The target is copper resistance protein B from Mariprofundus sp. KV.

Target sequence: MLPFHAQAMGDRQLFSSGSVDVDLTRLGSEIMVEWDGNWWLGSDYNKMVIRSRGEVGRQLHAHQAQLLYSRYISHFWDARIGMRYDQKPLPGWLGVAAVDGLAPYGIETGFSLYLGGKQALTGEIELAWPLQLTQKWVLEPYADISWSGREYIAADAGAGINLINAGLIFRYEFNRHIATYIDVYYATHTGSTRSLKRVAGEDVERGGVKIGLRLFNW

Starting minibinder: DDDDKIEAPKSDLIREVYRTLYRFVFYGVLSPEEAREFLRREYPDYSRKRFEEIIDEFLREYR

Predicted structure:
């Protein structure tokens, strides 16, 4: 009676996979644990995707989760729509529209739009370029760029491009499931967000080293 | 028997093969034949014939 049992045993299978990065970094006098994970279930053409990322030190500093429907649009690109929930620092729900894929030269690329929340429309561009040095060593420059459609002074957040984060990951892949990495990064607020945060006495830039593990292809 | 292996979804398979070929072959870490063996080893449950078709298509495009 349940179609799952008959079809799972017969002609068609669902696939799933996931990955998670967990790392440690210092922020002032505090050691932060950061994570970024994603999982999907479905077929090549239609997937459900769960993403979670955040950071915690003595208390939870940030957490974001997404539930997305992902649709094949070409050999290299998926389109995604869904919902995002922010738990910290400002709780709330956002709509998500995104494209994700593989650009020429093997550059992992994502473009996301977030609808709702205090700034009405926000967005994110994610780029990563895994350069294989050997069969096990990877050098991966990356960059993330965030922007907002309007300001929200209560959180010292301006309109326009407001955060750029870039780094260089040195990763050793023990096998297809486990890797360790060092990430040297720099992040800075830009535009009016930088001015608002500086006037409020907040840090406008952050840099350092992260040490972590990637569990993947499970 | 290779015909009994589960075929991977087309888009994920092509993208994963291209990812491998960019990472290892385009930048000279593995030969095309070594990359074929790497993919066969890492994805043993998928059709070998399907992998060979996709690898051949990539190599024609980037000869």
């Amino acid at each position: 009676m349940l179609p799952f049992h008959a079809q799972a045993m017969g002609d068609r299978q669902l696939f799933s996979s996931g990955s998670v990065d967990v790392d440690l970094t210092r922020l002032g006098s505090e050691i932060m644990v950061e994570w970024d994970g994603n999982w999907w279930l479905g077929s090549d053409y239609n997937k459900m995707v769960i993403r979670s990322r955040g950071e915690v030190g003595r208390q939870l500093h940030a957490h974001q989760a997404q539930l997305l429907y992902s649709r094949y649009i070409s050999h290299f690109w998926d389109a995604r729509i869904g919902m995002r929930y922010d738990q910290k620092p400002l709780p709330g729900w956002l709509g998500v529209a995104a494209v994700d894929g593989l650009a020429p030269y093997g550059i992992e690329t994502g473009f996301s739009l977030y609808l709702g929340g205090k700034q009405a429309l926000t967005g994110e561009i994610e780029l990563a370029w895994p350069l294989q040095l050997t069969q096990k060593w990877v050098l991966e420059p990356y960059a993330d760029i965030s922007w907002s459609g309007r300001e929200y002074i209560a959180a010292d957040a301006g309109a326009g491009i407001n955060l750029i984060n870039a780094g260089l990951i040195f990763r050793y892949e023990f096998n297809r499931h486990i890797a360790t990495y060092i990430d040297v990064y720099y992040a800075t607020h830009t535009g009016s967000t930088r001015s608002l945060k500086r006037v409020a006495g907040e840090d406008v830039e952050r840099g350092g080293v992260k040490i972590g593990l990637r569990l993947f292809n499970w | 028997d290779d015909d009994d292996k589960i075929e991977a979804p087309k888009s994920d398979l092509i993208r994963e093969v291209y990812r491998t070929l960019y990472r290892f072959v385009f930048y000279g870490v593995l030969s095309p034949e070594e990359a074929r063996e790497f993919l066969r080893r890492e994805y043993p449950d998928y059709s070998r014939k399907r992998f060979e078709e996709i690898i051949d298509e990539f190599l024609r495009e980037y000869r």

All structures and outcomes here are computed predictions, not measurements, and real binding may differ.

The first variant changes binder Tyr22 to Thr and Arg23 to Val, and it is expected to hurt. In the starting design, both sit in the first helix: Tyr22 lies against target Tyr105 and Gly106, while Arg23 rests on Pro130, hydrogen bonds to Gln132 and forms a salt bridge with Glu173, despite the target's nearby Arg171. The variant cannot be placed reliably on the target. Its shorter side chains probably fail to reach these partners, though their effects cannot be separated. The starting sequence remains the working design.

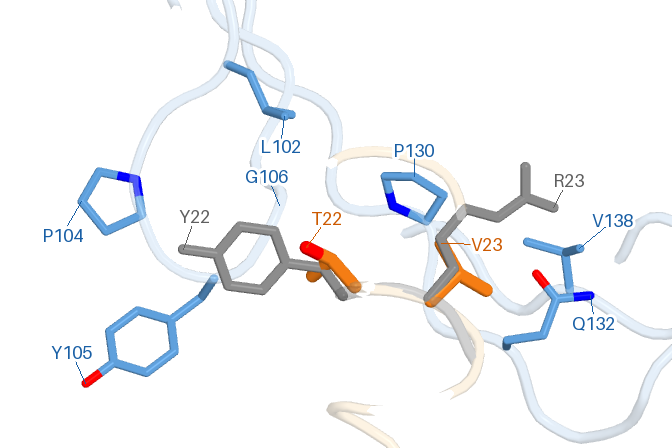
Tyr22 to Thr and Arg23 to Val, overlaid on the earlier pose near target Tyr105, Gly106, Pro130 and Gln132, with old side chains gray, new ones orange and target residues blue. Here and below, any dashes link polar atoms that lie close in one sampled model; the description keeps to bonds found in a majority of the models.

Changing Arg23 to Ile together with Val29 to Ile underperforms in silico. Val29, in the loop after the binder's first helix, normally touches target Gln132 and Thr134. Again no dependable binding mode emerges, and the pair is dropped. Both variants so far remove Arg23, which suggests that its long reach and polar bonds matter, although neither tests it alone.

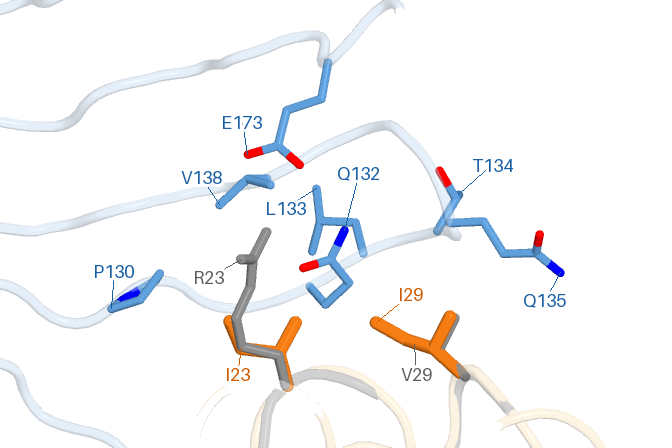
Arg23 to Ile and Val29 to Ile, overlaid on the earlier pose near target Gln132, Thr134 and Glu173.

Glu7 to Ser and Ala8 to Val, in the binder's opening loop, are together expected to enhance affinity greatly. Glu7 only grazes target Phe15, whereas Ser7 settles against it; position 8 makes marginal contact either way. Nearby, binder Ser11 gains packing and a hydrogen bond at target Tyr45, and binder Arg15 gains packing against His75. A small, uncharged residue beside the aromatic ring may let this whole stretch seat better, but the credit belongs to the pair. Both enter the working design.

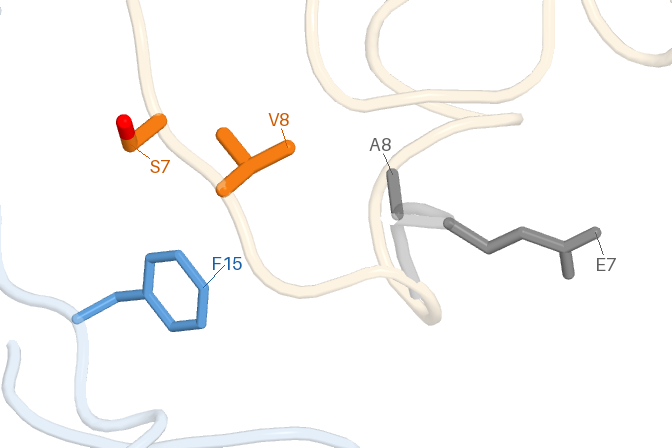
Glu7 to Ser and Ala8 to Val beside target Phe15, with the old binder overlaid on the new pose.

At the start of the binder's first helix, Lys10 to Arg is disfavored by the calculation. Either residue hydrogen bonds to target Asp44 through its backbone. Arginine adds packing against Asp44, but binder Ser11 loses its own packing there, and binder Tyr62 parts from target Tyr105. The bulkier charged group may gain its contact at the expense of the wider fit, so Lys10 stays.

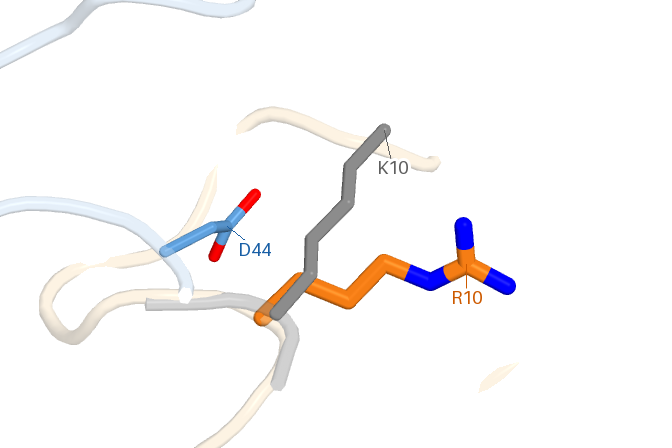
Lys10 to Arg beside target Asp44.

Tyr22 to Phe, which removes just a hydroxyl from the binder, is predicted to be helpful. In the current pose, either ring lies against target Leu102, Pro104, Tyr105 and Gly106, and with the change binder Phe24 regains a contact with target Gln135. The patch under position 22 is largely nonpolar, so it plausibly prefers a ring with no polar group to bury. Phe22 is carried forward.

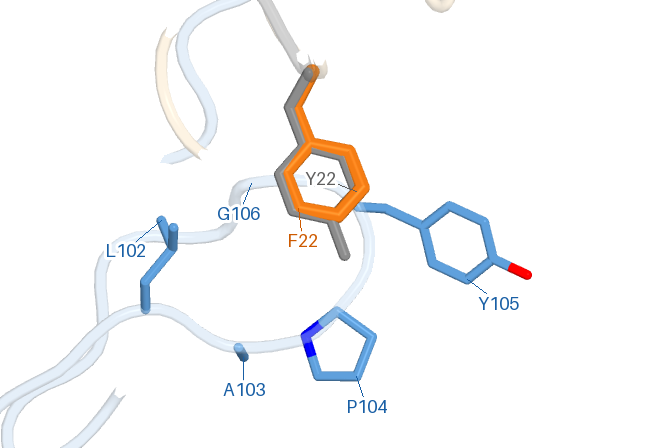
Tyr22 to Phe among target Leu102, Ala103, Pro104, Tyr105 and Gly106.

The next variant combines Lys10 to Arg with Asp12 to Glu and is expected to reduce affinity sharply. Position 10 loses its backbone hydrogen bond to target Asp44. Glu12 keeps the salt bridge to target Lys47, but its longer side chain brings negative charge close to target Asp78. Binder Ser11 trades one hydrogen bond with Asp44 for another and loses its bond to the Tyr45 backbone, while Phe22 leaves target Leu102. Charge repulsion and a disturbed helix start probably both contribute. Neither change is kept.

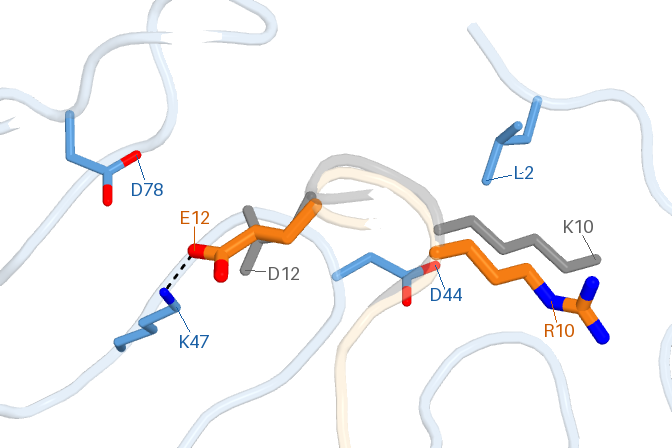
Lys10 to Arg and Asp12 to Glu near target Asp44, Lys47 and Asp78.

Ile14 to Tyr, in the binder's first helix, is predicted to be harmless but no improvement. Isoleucine touches target His75, and the larger tyrosine reaches Phe76 as well. The position evidently has room for a ring, yet the added contact brings no clear return. The working design keeps Ile14.

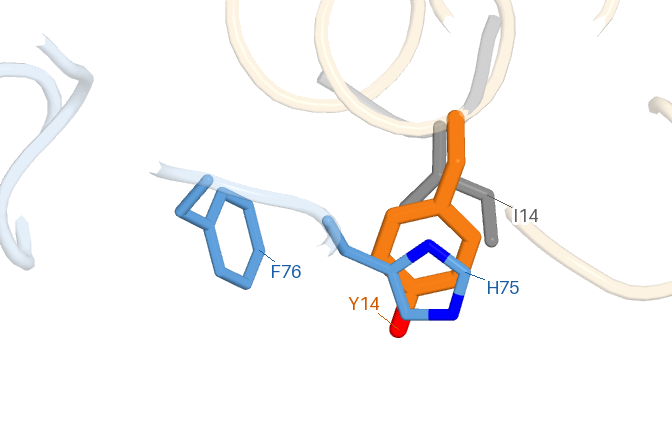
Ile14 to Tyr beside target His75 and Phe76.

Changing Ile14 to Gln and Arg15 to Thr is strongly disfavored by the calculation. Beyond Ile14's contact with target His75, much is at stake here: Arg15 hydrogen bonds to the target backbone at Ser74, His75 and Trp77, lies against His75, Phe76, Trp77 and Leu102, and pairs with Asp78. The variant has no trustworthy bound arrangement and is set aside. Short, neutral threonine is the likelier cause, though Gln14 may add to it.

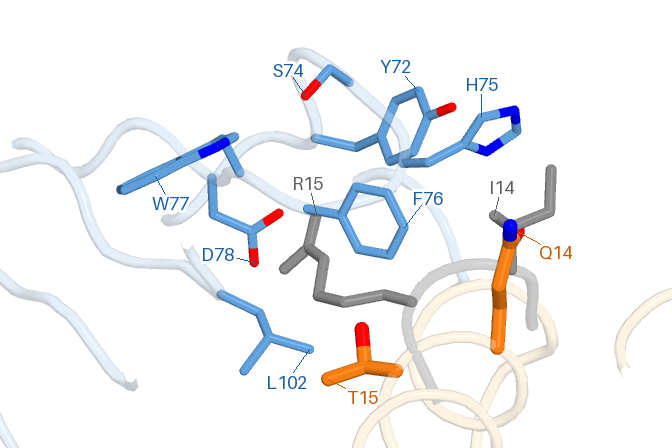
Ile14 to Gln and Arg15 to Thr near target Ser74, His75, Phe76, Trp77 and Asp78.

On its own, binder Arg15 to Leu is predicted to be very harmful. Leucine could supply some nonpolar surface, but its side chain can neither donate hydrogen bonds to the target backbone nor balance Asp78, and the binder's placement again becomes uncertain. This isolates position 15 and suggests that the site depends on arginine's length and guanidinium group. Arg15 is retained.

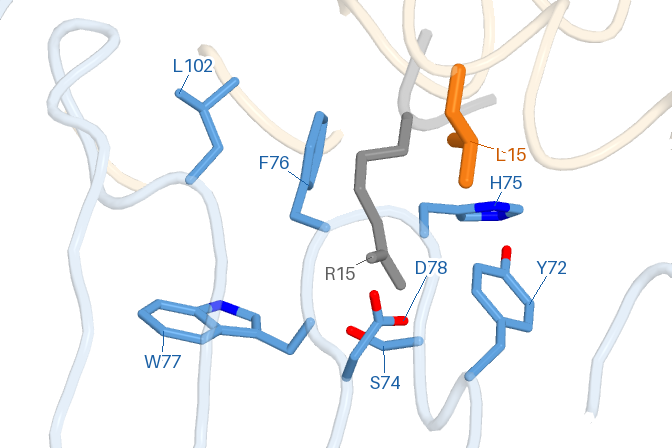
Arg15 to Leu near target Ser74, His75, Trp77, Asp78 and Leu102.

A variant with Ile6 to Arg and Phe26 to Met outperforms the working design in silico. In the opening loop, Ile6 rests on target Arg176, whereas Arg6 merely brushes Asn217. At the end of the first helix, methionine keeps phenylalanine's contact with target Tyr105. These contacts do not explain the gain, and neither change can be credited alone. Both join the working design.

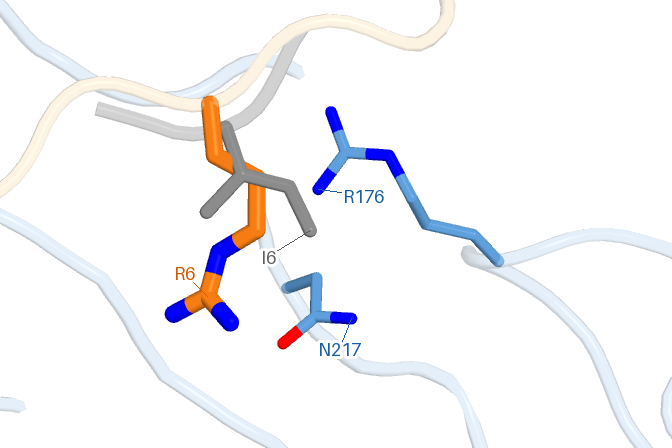
Ile6 to Arg near target Arg176 and Asn217.

Asp4 to Ser with Phe24 to Leu is expected to hurt badly. Binder Asp4 hydrogen bonds through its backbone to target Arg176, and Phe24 lies against target Gln132 and Gln135. The variant yields no reliable complex and is discarded. Serine could make the same backbone bond, so the cost may lie in removing a negative charge near Arg176, removing the broad ring at position 24, or both.

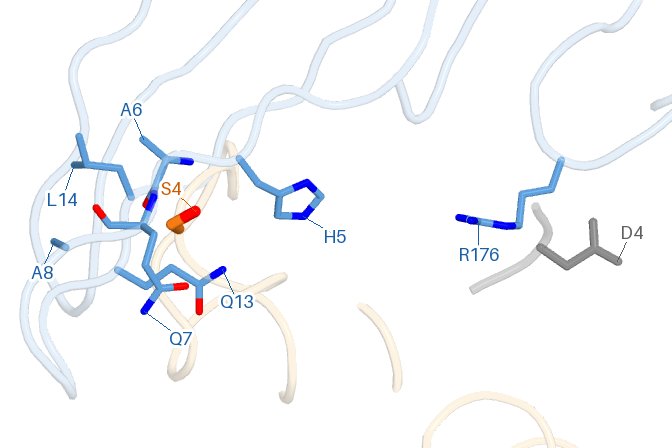
Asp4 to Ser, overlaid on the earlier pose near target Gln13, Leu14 and Arg176.

The calculation neither favors nor disfavors Lys5 to Arg paired with Phe24 to Tyr. Binder Lys5 only skims target Arg176, and Arg5 finds no lasting partner. Tyr24 holds on to target Gln132 but gives up Gln135, while binder Arg19 gains packing against target Glu108. A second kind of aromatic ring thus seems acceptable at position 24, but the working design is unchanged.

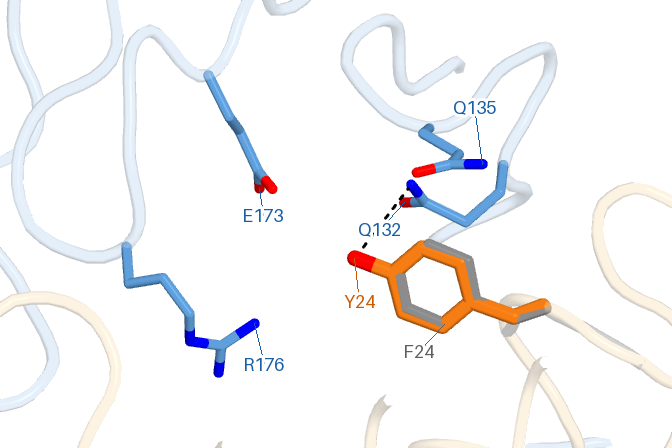
Phe24 to Tyr near target Gln132, Gln135, Glu173 and Arg176.

With Val8 to Ile and Tyr27 to Trp, the binder performs about the same in silico. Position 8 remains at the fringe of target Phe15. Just past the first helix, Trp27 keeps tyrosine's contact with target Leu131 and extends to Trp129, and binder Arg6 gains a hydrogen bond to target Asn217. Both loop positions appear to accept more bulk without profiting from it, and neither change is adopted.

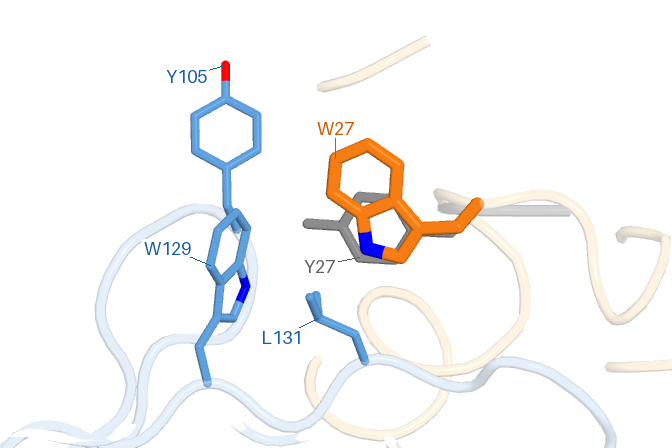
Tyr27 to Trp near target Tyr105, Trp129 and Leu131.

Phe24 to Tyr, this time with Glu37 to Ala, is expected to leave affinity about where it is. Tyr24 again touches target Gln132 and loses Gln135. Position 37, in the binder's second helix, has no consistent contact with the target before or after. This supports the reading that a hydroxyl at position 24 is tolerated but adds little. Phe24 and Glu37 stay.

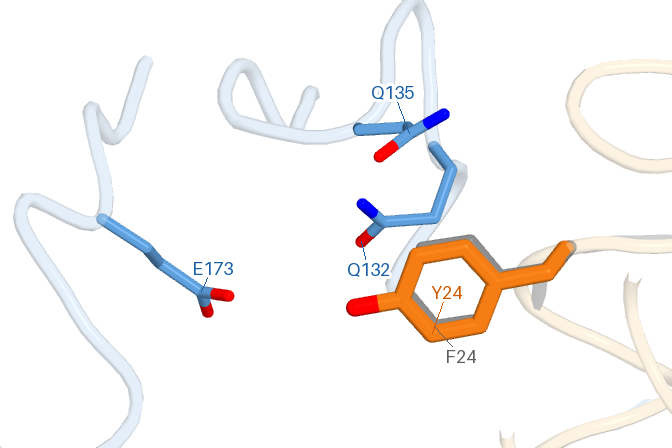
Phe24 to Tyr beside target Gln132, Gln135 and Glu173.

Binder Asp12 to Glu, made alone, is predicted to be harmful. Both acids form a salt bridge with target Lys47, and glutamate adds packing against it, but the extra methylene again carries the carboxylate toward target Asp78. Repulsion probably outweighs the added contact. The penalty is smaller than in the earlier pairing with Lys10 to Arg, consistent with each change having a cost. Asp12 is kept.

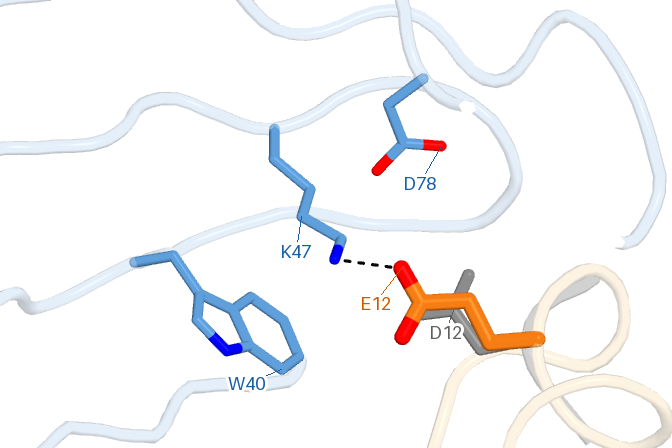
Asp12 to Glu near target Trp40, Lys47 and Asp78.

The best design overall carries Ile6 to Arg, Glu7 to Ser, Ala8 to Val, Tyr22 to Phe and Phe26 to Met. It far outperforms the starting design in silico, and its interface is predicted with confidence.

Final sequence: DDDDKRSVPKSDLIREVYRTLFRFVMYGVLSPEEAREFLRREYPDYSRKRFEEIIDEFLREYR

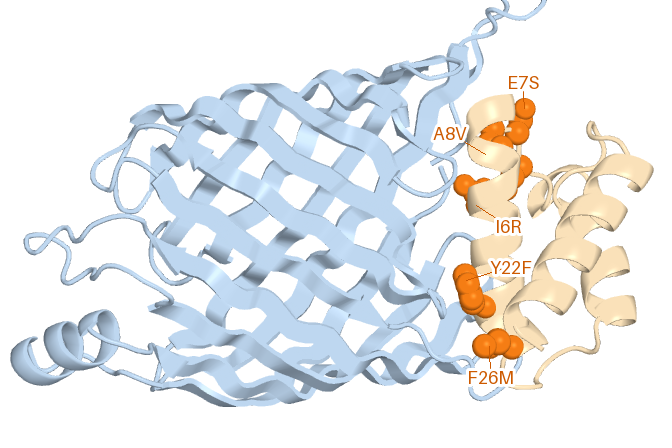
The final complex, with the target pale blue, the binder pale orange and side chains that differ from the start as orange spheres.

The predictions favor a binder whose first helix combines well-placed charges with nonpolar packing. The clearest requirement is Arg15, which ties the target backbone around His75 to Asp78. Position 12 is better as aspartate, which reaches target Lys47 without crowding Asp78, and position 10 is better as lysine, with Ser11 beside it bonding to target Asp44 and Tyr45. Farther along, phenylalanine at 22 suits the target patch from Leu102 to Gly106. Arg23, facing target Gln132 and Glu173, and an aromatic ring at 24 also look worth keeping, although their loss is seen only alongside other changes.

Ser7 with Val8, next to target Phe15, gives the largest predicted gain, and Arg6 with Met26 is likewise favored as a pair. Larger side chains at binder positions 14 and 27, or beyond valine at 8, offer no computed advantage. The calculation argues against replacing Arg15 or Arg23 with shorter neutral residues, and against enlarging Lys10 or Asp12, even when the charge is preserved.